# Fitting an antibody to a mycobacterial DUF732 protein

How does an antibody grip a helical surface where oily side chains sit among charged and polar ones? It has to cover the hydrophobic groups while leaving their polar neighbours with water or a hydrogen-bonding partner. That is the problem posed by this site on a DUF732 domain-containing protein from Mycobacteriaceae. None of the binders here has been made or tested, and both structures and binding effects are predictions.

Target sequence: MITHLNRLLATCGLASIGLIAAAPAQADQYDFVADLDSNGVLYSSILDVIDQGKMACRLMRSGAGVPAALNFVSRGGYSDFETGIIVADASIYMCPDTQPVVRAFLHPAGNGNTST

Starting antibody Fv: VH: QVQLVQSGGEVKKPGASVKVSCKASGYTSKLNIISWVRQAPGQGLEWMGWIFVFFEVTNYEQKFQGRVTMTTDTSTGTAYMELRSLTSDDTAVYYCARGSDKDFTFNLQRSGDVWGQGTTVTVSS VL: DIQLTQSPDSLAVSLGERATINCKSSQSLLDSSSGKNYLAWYQQKPGQPPKLLIYWASTRASGVPDRFSGSGSGTDFTLTISSLQAEDVAVYYCQQTYSGPYTFGGGTKVDIK

Folding the sequences together gives this model.
């Protein structure tokens, strides 16, 4: 039953449909929120900040990159500091596949670390 | 409360290398950023570079590019700075510093709010 | 690279009087997107690591006495100690954190007159 029908599972590798395990995300989301708390991020709702982190992940996966994720999260009323932490922690704890995108953004040649 | 504890002082000959450790005690976020700063005897402070610990992204001052390597061991919470091809001009106290949590951004602009105690490196023949 | 020039090199001030230290940057440290000046001030006593006093030109770090204040914008910055205390005898450094390398000023030694 797994042979050719396994094509359905493998072809459902789409992130939006192919959530193989119901994102075991409760542990990943817990670690995300815990690190936000330890850095003093003030969010109004745990559910809202988790959703903001998930959207940051989607934006980074889509090729819109870290700037789009930062812009989106900043609309949640966060300081620049909090916004940066939310995006970084999303990449660390909820969407590890986006870490190469974050590394490229942090690299001096890839972003204005020496900008203006 | 975070403290940064550095390895002990070292005496080296010209041409040798030195590797200084900097261990964070207490809670450390994976967003930890460590800067390295040195101070020659009777001189001012000289910034050497920084490392974004989790992502292992580094930025070195040009004068040290090619001679310095900054690394981390996330399992122990320890940052390292290795300086190679030592000369007598490298005699200094070497500090590690963590950036302020209020100054923390992705742009990695960092003012050091927590400093290690310093590690004296003496380069003499 | 951004150069920071501190003045004076040394300063003697009577207890309870004002000490003023200047830091001039070769380039503007004002980031237009954040509205912040990326300049910090440190105090260093003999045999000790530097201690952060001020960041973003004028924001006092936690636990720093009110007598320390920072001002200025763009290229010209000032650290003021409004009423010098005996424990304020130290060397003071400015640092820019606007653009790497994050250079320091040359330092200003503050002594009691």

Numbering runs sequentially along each chain. In the starting model, heavy-chain Y27 and S29 in CDR-H1 hydrogen-bond to target D35. Heavy-chain F54 and F55 in CDR-H2 meet target I92 and Q99, while CDR-H3 reaches target F81, I85 and L106. Each trial modifies the parent, meaning the best design so far.

1. The heavy-chain F55L+N107W substitutions are predicted to reduce affinity sharply. In the parent, F55 rests against target I92, Q99, V102, R103 and L106, while N107 has no lasting contact. Leucine may fill the ring's space poorly, but the variant cannot be placed reliably, and the tryptophan could share the blame.

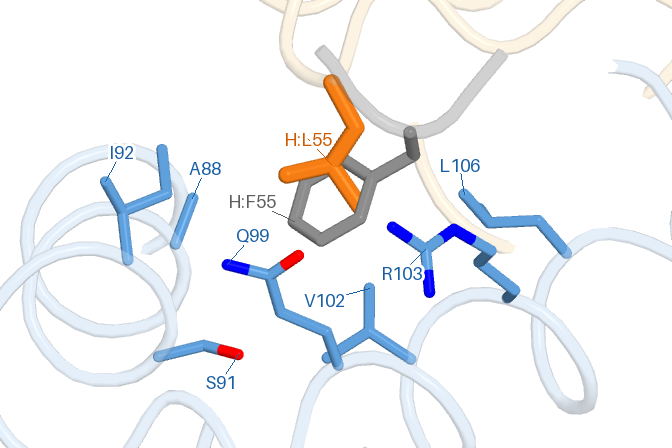
Heavy-chain F55L near target I92, Q99, V102 and L106, with the old side chain gray, the new one orange and target residues blue. Only one of the repeated predictions is pictured each time, with dashes for its possible hydrogen bonds; some don't hold up in repeat predictions, and the text doesn't count them.

2. Relative to the parent, heavy-chain F55W+F104S with light-chain S99G greatly weakens the predicted association. Tryptophan may be too bulky for the F55 site, and serine removes a ring that covers target F81 and I85. Light-chain S99 has no regular partner. With no dependable pose, these explanations remain guesses.

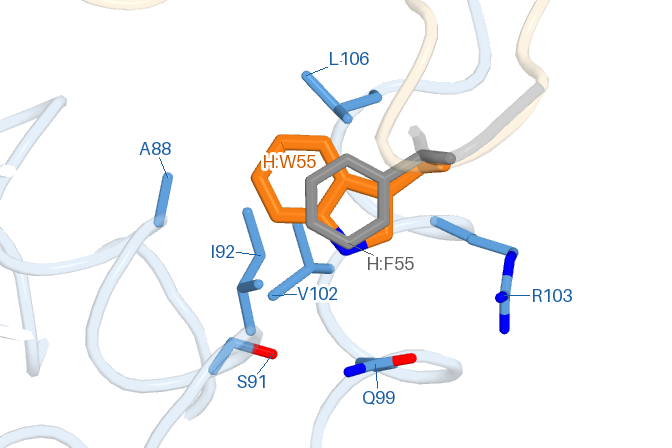
Heavy-chain F55W laid onto the parent's pose, beside target I92, Q99 and L106.

3. When heavy-chain L31K+L108Y is introduced, the modelled complex is weaker. The two leucines originally meet target I85 and L106, respectively. Putting a charge beside one and a larger ring beside the other could spoil that hydrophobic fit, though the new arrangement is uncertain.

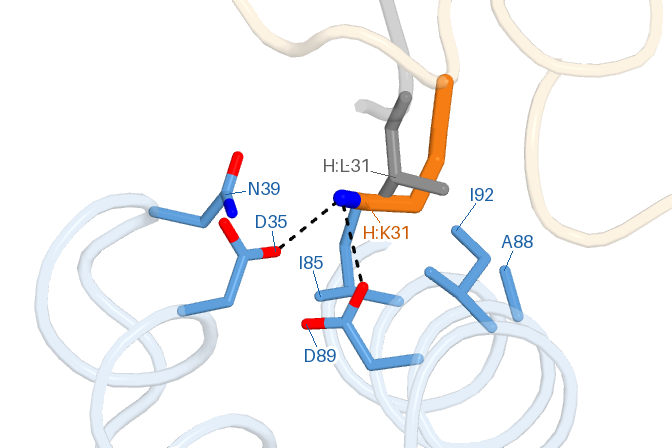
Heavy-chain L31K among target I85, A88 and D89.

4. Heavy-chain N107R+Q109R with light-chain D31S seems to enhance predicted affinity, and this design becomes the parent. The antibody shifts, and R107 grazes target S115 and T116, where asparagine had no stable contact. Neither of the other positions engages the target steadily before or after, so direct contacts explain little of the gain.

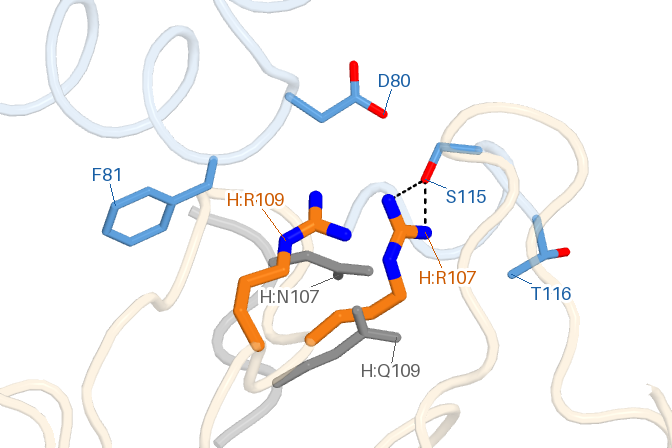
Heavy-chain N107R+Q109R with target D80, F81, S115 and T116, the old binder laid onto the new pose.

5. After heavy-chain D101V+F104Y+R109S, the antibody is expected to bind more loosely. The pose moves, and the ring at 104 leaves target G84 and A88 for target D80, perhaps because its new hydroxyl prefers polar surroundings. Heavy-chain position 101 still skims target F81, and 109 remains unengaged.

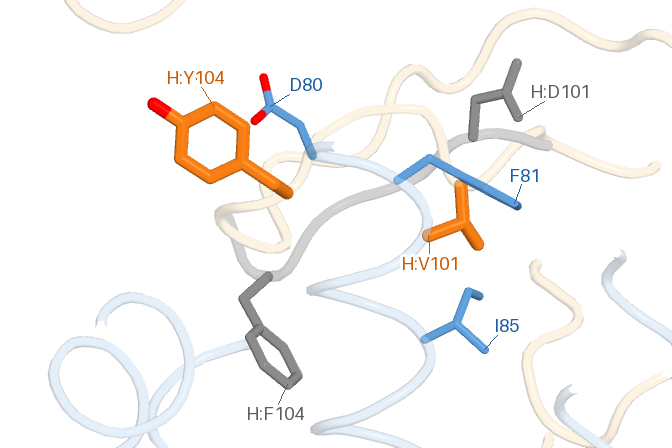
Heavy-chain D101V+F104Y near target D80, F81 and I85, the old binder laid onto the new pose.

6. The heavy-chain F54V and light-chain S34N+Y98F substitutions greatly reduce computed affinity. F54 spans target I92 and Q99, whereas the shorter valine reaches only the first, a plausible cost. Light-chain position 34 also loses a faint contact with target D80, while 98 has no steady partner either way.

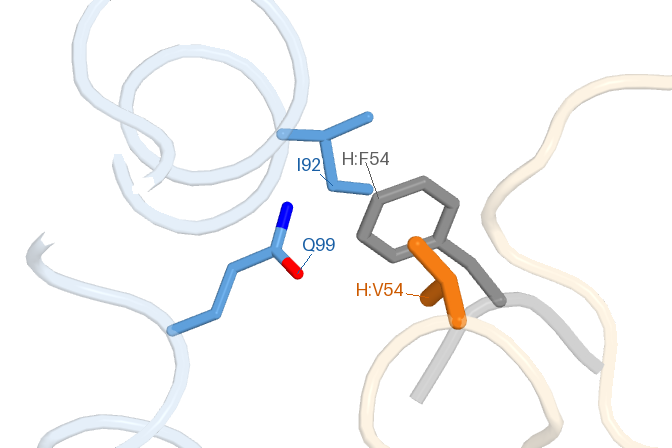
Heavy-chain F54V beside target I92 and Q99.

7. Relative to the parent, heavy-chain F54L with light-chain Y98T severely weakens the predicted association. No reliable pose emerges. Leucine, like valine, may be a poor replacement for a flat ring across target I92 and Q99. However, both trials also change light-chain Y98, which could matter indirectly.

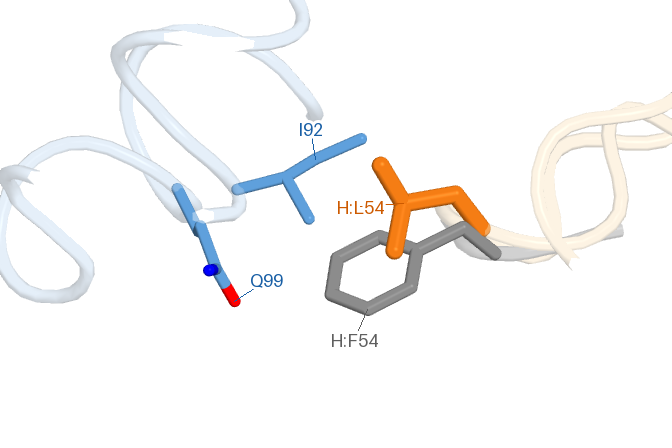
Heavy-chain F54L laid onto the parent's pose, with target I92 and Q99.

8. When heavy-chain K102L+G112A is introduced, the modelled complex is tighter, making this the new parent. K102 only brushes target F81, and neither new residue holds a contact. Removing a charge or stiffening CDR-H3 with alanine might help, but the contacts do not settle it.

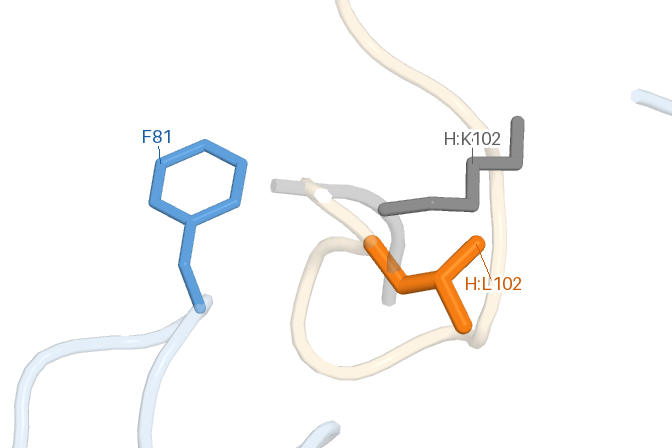
Heavy-chain K102L near target F81.

9. Heavy-chain I33V+T105I seems to diminish predicted affinity greatly. Position 33 stays off the interface, while isoleucine adds a glancing contact with target L106 to threonine's with target F105. The antibody moves and heavy-chain Y27 loses its hydrogen bond to target S38, apparently a poor exchange.

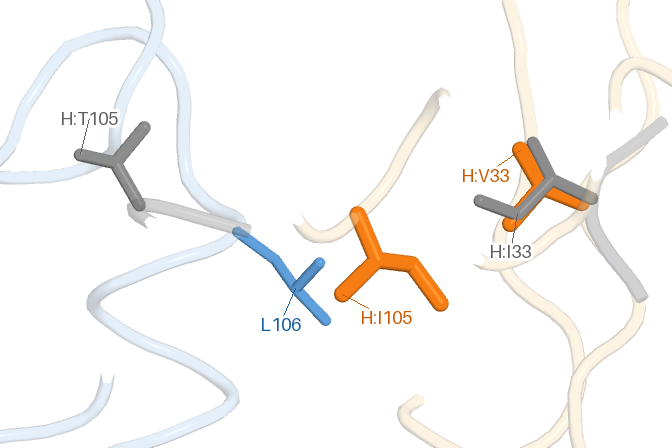
Heavy-chain I33V+T105I with target L106, the old binder laid onto the new pose.

10. After heavy-chain I33V+D101N+T105I, the antibody is expected to bind far more loosely. Position 101 trades contact with target F81 for a hydrogen bond to target N39. I105 skims target L70 and F105, and V33 stays unengaged. The shifted pose breaks the bond from heavy-chain Y27 to target S38 and separates heavy-chain F106 from target L106, which may outweigh the new bond.

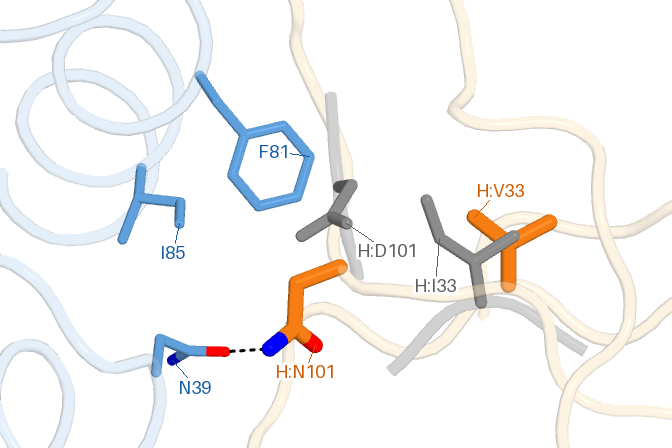
Heavy-chain I33V+D101N with target N39, F81 and I85.

11. The heavy-chain D101N+T105I substitutions sharply reduce predicted affinity, even without I33V. As the pose changes, I105 settles against target L106 and heavy-chain L108 reaches target D80 and F81. Heavy-chain positions 101 and 109 both lose the hold they have on target F81 in the parent, and the new packing apparently fails to compensate.

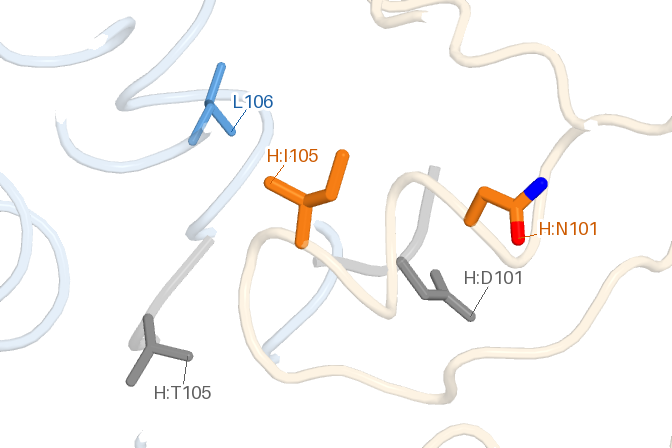
Heavy-chain D101N+T105I with target L106, the old binder laid onto the new pose.

12. Relative to the parent, heavy-chain D101N+T105I with light-chain G100A greatly weakens the computed association. N101 hydrogen-bonds to target N39 and I105 meets target L106, while the alanine finds no partner. Heavy-chain L108 replaces R109 against target F81, and heavy-chain F106 leaves target L106. The shifted loop seems to gain contacts at the expense of existing ones.

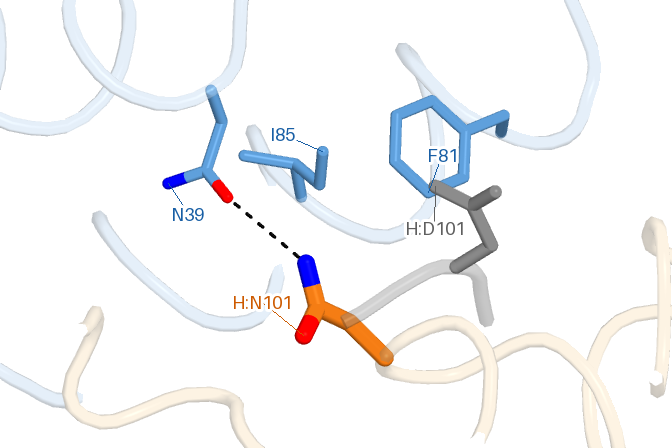
Heavy-chain D101N among target N39, F81 and I85.

13. When heavy-chain T105I+R110G is introduced, the modelled complex is weaker. Isoleucine now lies against target G84, and heavy-chain L102 takes over from R109 at target F81. Position 110 has no steady contact in either form, so any effect of glycine may come through loop flexibility or charge.

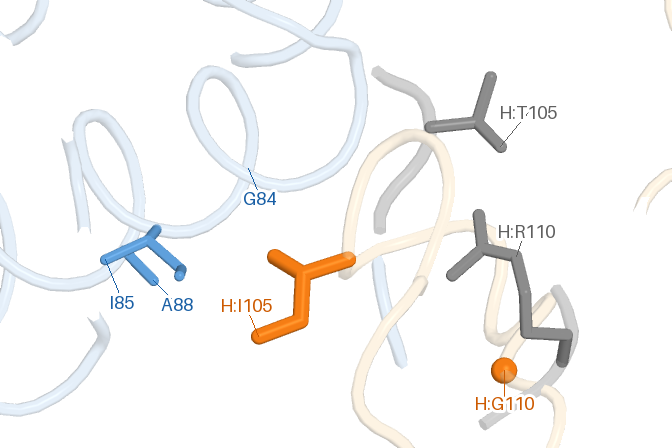
Heavy-chain T105I+R110G near target G84, I85 and A88, the old binder laid onto the new pose.

14. Heavy-chain T105I with light-chain G35Q seems to diminish predicted affinity severely. The glutamine stays unengaged, while I105 presses on target F105 and L106. In the shifted pose, heavy-chain F55 and L108 gain packing against target R103 and F81, but heavy-chain Y27, L31 and F106 lose interactions with target S38, D89 and L106, respectively. T105I is never tried alone, but its recurrence suggests that it disturbs how CDR-H3 sits.

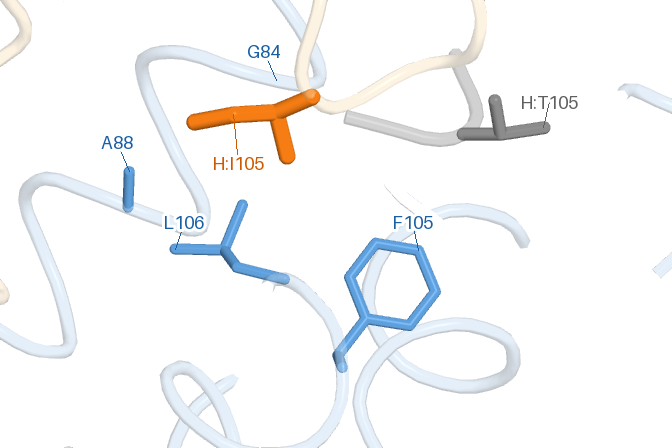
Heavy-chain T105I near target G84, A88, F105 and L106, the old binder laid onto the new pose.

15. After heavy-chain T58S+T105F+F106S, the antibody is expected to bind more loosely. The pose shifts, and the new ring at 105 finds target L70, S74, D80 and T83, but serine at 106 gives up target F105 and L106. Heavy-chain position 58 loses its backbone hydrogen bond to target N113, and heavy-chain R109 leaves target F81. The relocated ring apparently cannot repay these losses.

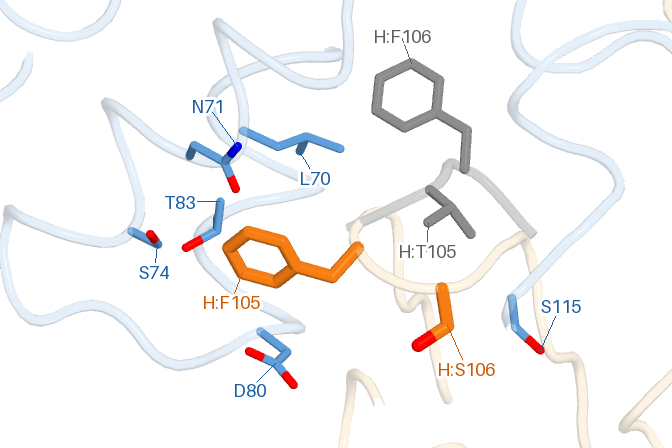
Heavy-chain T105F+F106S near target L70, S74, D80 and T83, the old binder laid onto the new pose.

16. The heavy-chain S29I+F55L+L102I substitutions greatly reduce predicted affinity. Isoleucine lacks the hydroxyl of S29, which hydrogen-bonds to target D35 and N39, and F55 again loses its well-surrounded ring. L102 has no stable contact to lose. The first two changes are the likelier causes, though there is no trustworthy pose to confirm this.

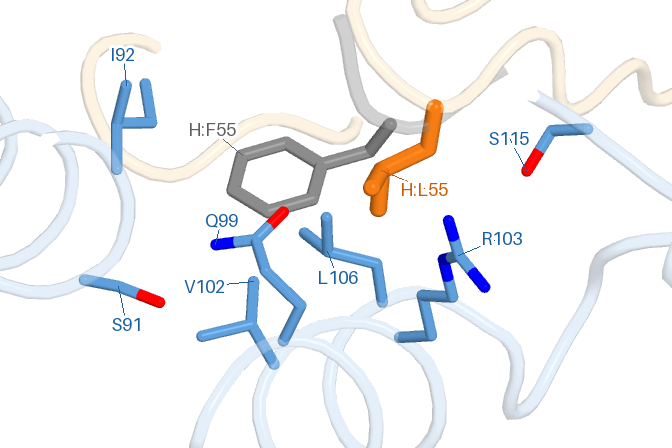
Heavy-chain F55L among target I92, Q99, V102 and L106.

17. Relative to the parent, heavy-chain Y27E+K30Y with light-chain G100E sharply weakens the predicted association. Y27 hydrogen-bonds to target D35 and S38, so glutamate there may be repelled by the aspartate. K30 lies along target I92 and Y93, where a rigid ring may fit less well. Light-chain G100 has no regular partner, and the variant's placement is uncertain.

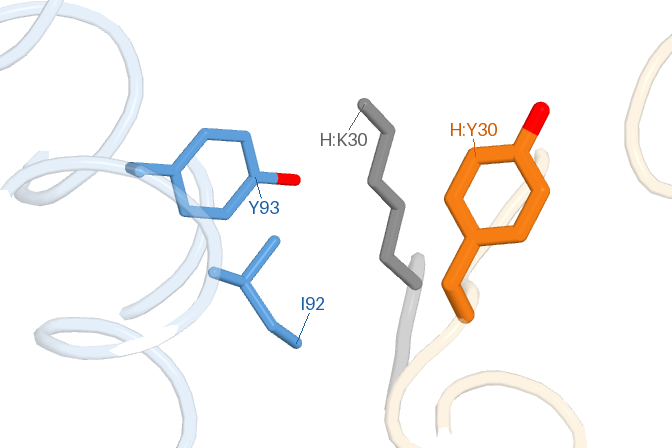
Heavy-chain K30Y laid onto the parent's pose, beside target I92 and Y93.

The best design comes from trial 8 and carries heavy-chain K102L+N107R+Q109R+G112A with light-chain D31S. It is predicted to bind far better than the start, with moderate confidence in the modelled interface.

Final sequence: VH: QVQLVQSGGEVKKPGASVKVSCKASGYTSKLNIISWVRQAPGQGLEWMGWIFVFFEVTNYEQKFQGRVTMTTDTSTGTAYMELRSLTSDDTAVYYCARGSDLDFTFRLRRSADVWGQGTTVTVSS VL: DIQLTQSPDSLAVSLGERATINCKSSQSLLSSSSGKNYLAWYQQKPGQPPKLLIYWASTRASGVPDRFSGSGSGTDFTLTISSLQAEDVAVYYCQQTYSGPYTFGGGTKVDIK

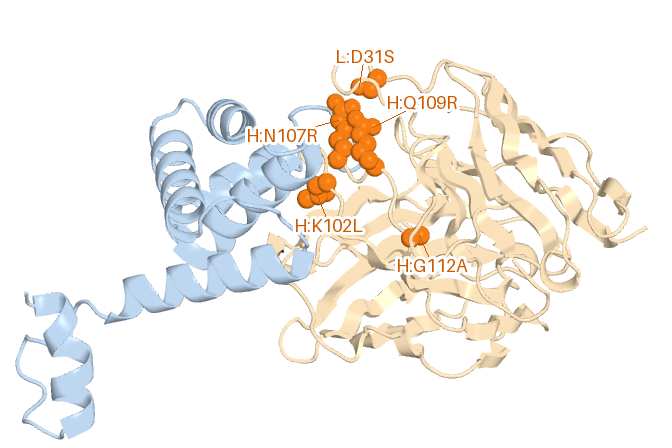
The final complex, with the target pale blue, the antibody pale orange and side chains that differ from the start as orange spheres.

What does this target want? The predictions favor phenylalanines at heavy-chain 54 and 55 against target I92 and Q99, with heavy-chain F52, F55, V57 and F106 forming a hydrophobic cover for target L106. In CDR-H1 they favor hydrogen-bond donors at 27 and 29 facing target D35, a long flexible side chain at 30 and leucine at 31. Target F81 is best left against heavy-chain D101 and R109 and light-chain W56.

The predicted gains come from positions with little or no initial contact, mostly in CDR-H3. Because every trial combines substitutions, individual effects remain inferences. Still, the predictions argue against resizing the CDR-H2 rings, placing an acid beside target D35, or swapping heavy-chain T105 for a larger hydrophobic residue whose new contacts displace established ones.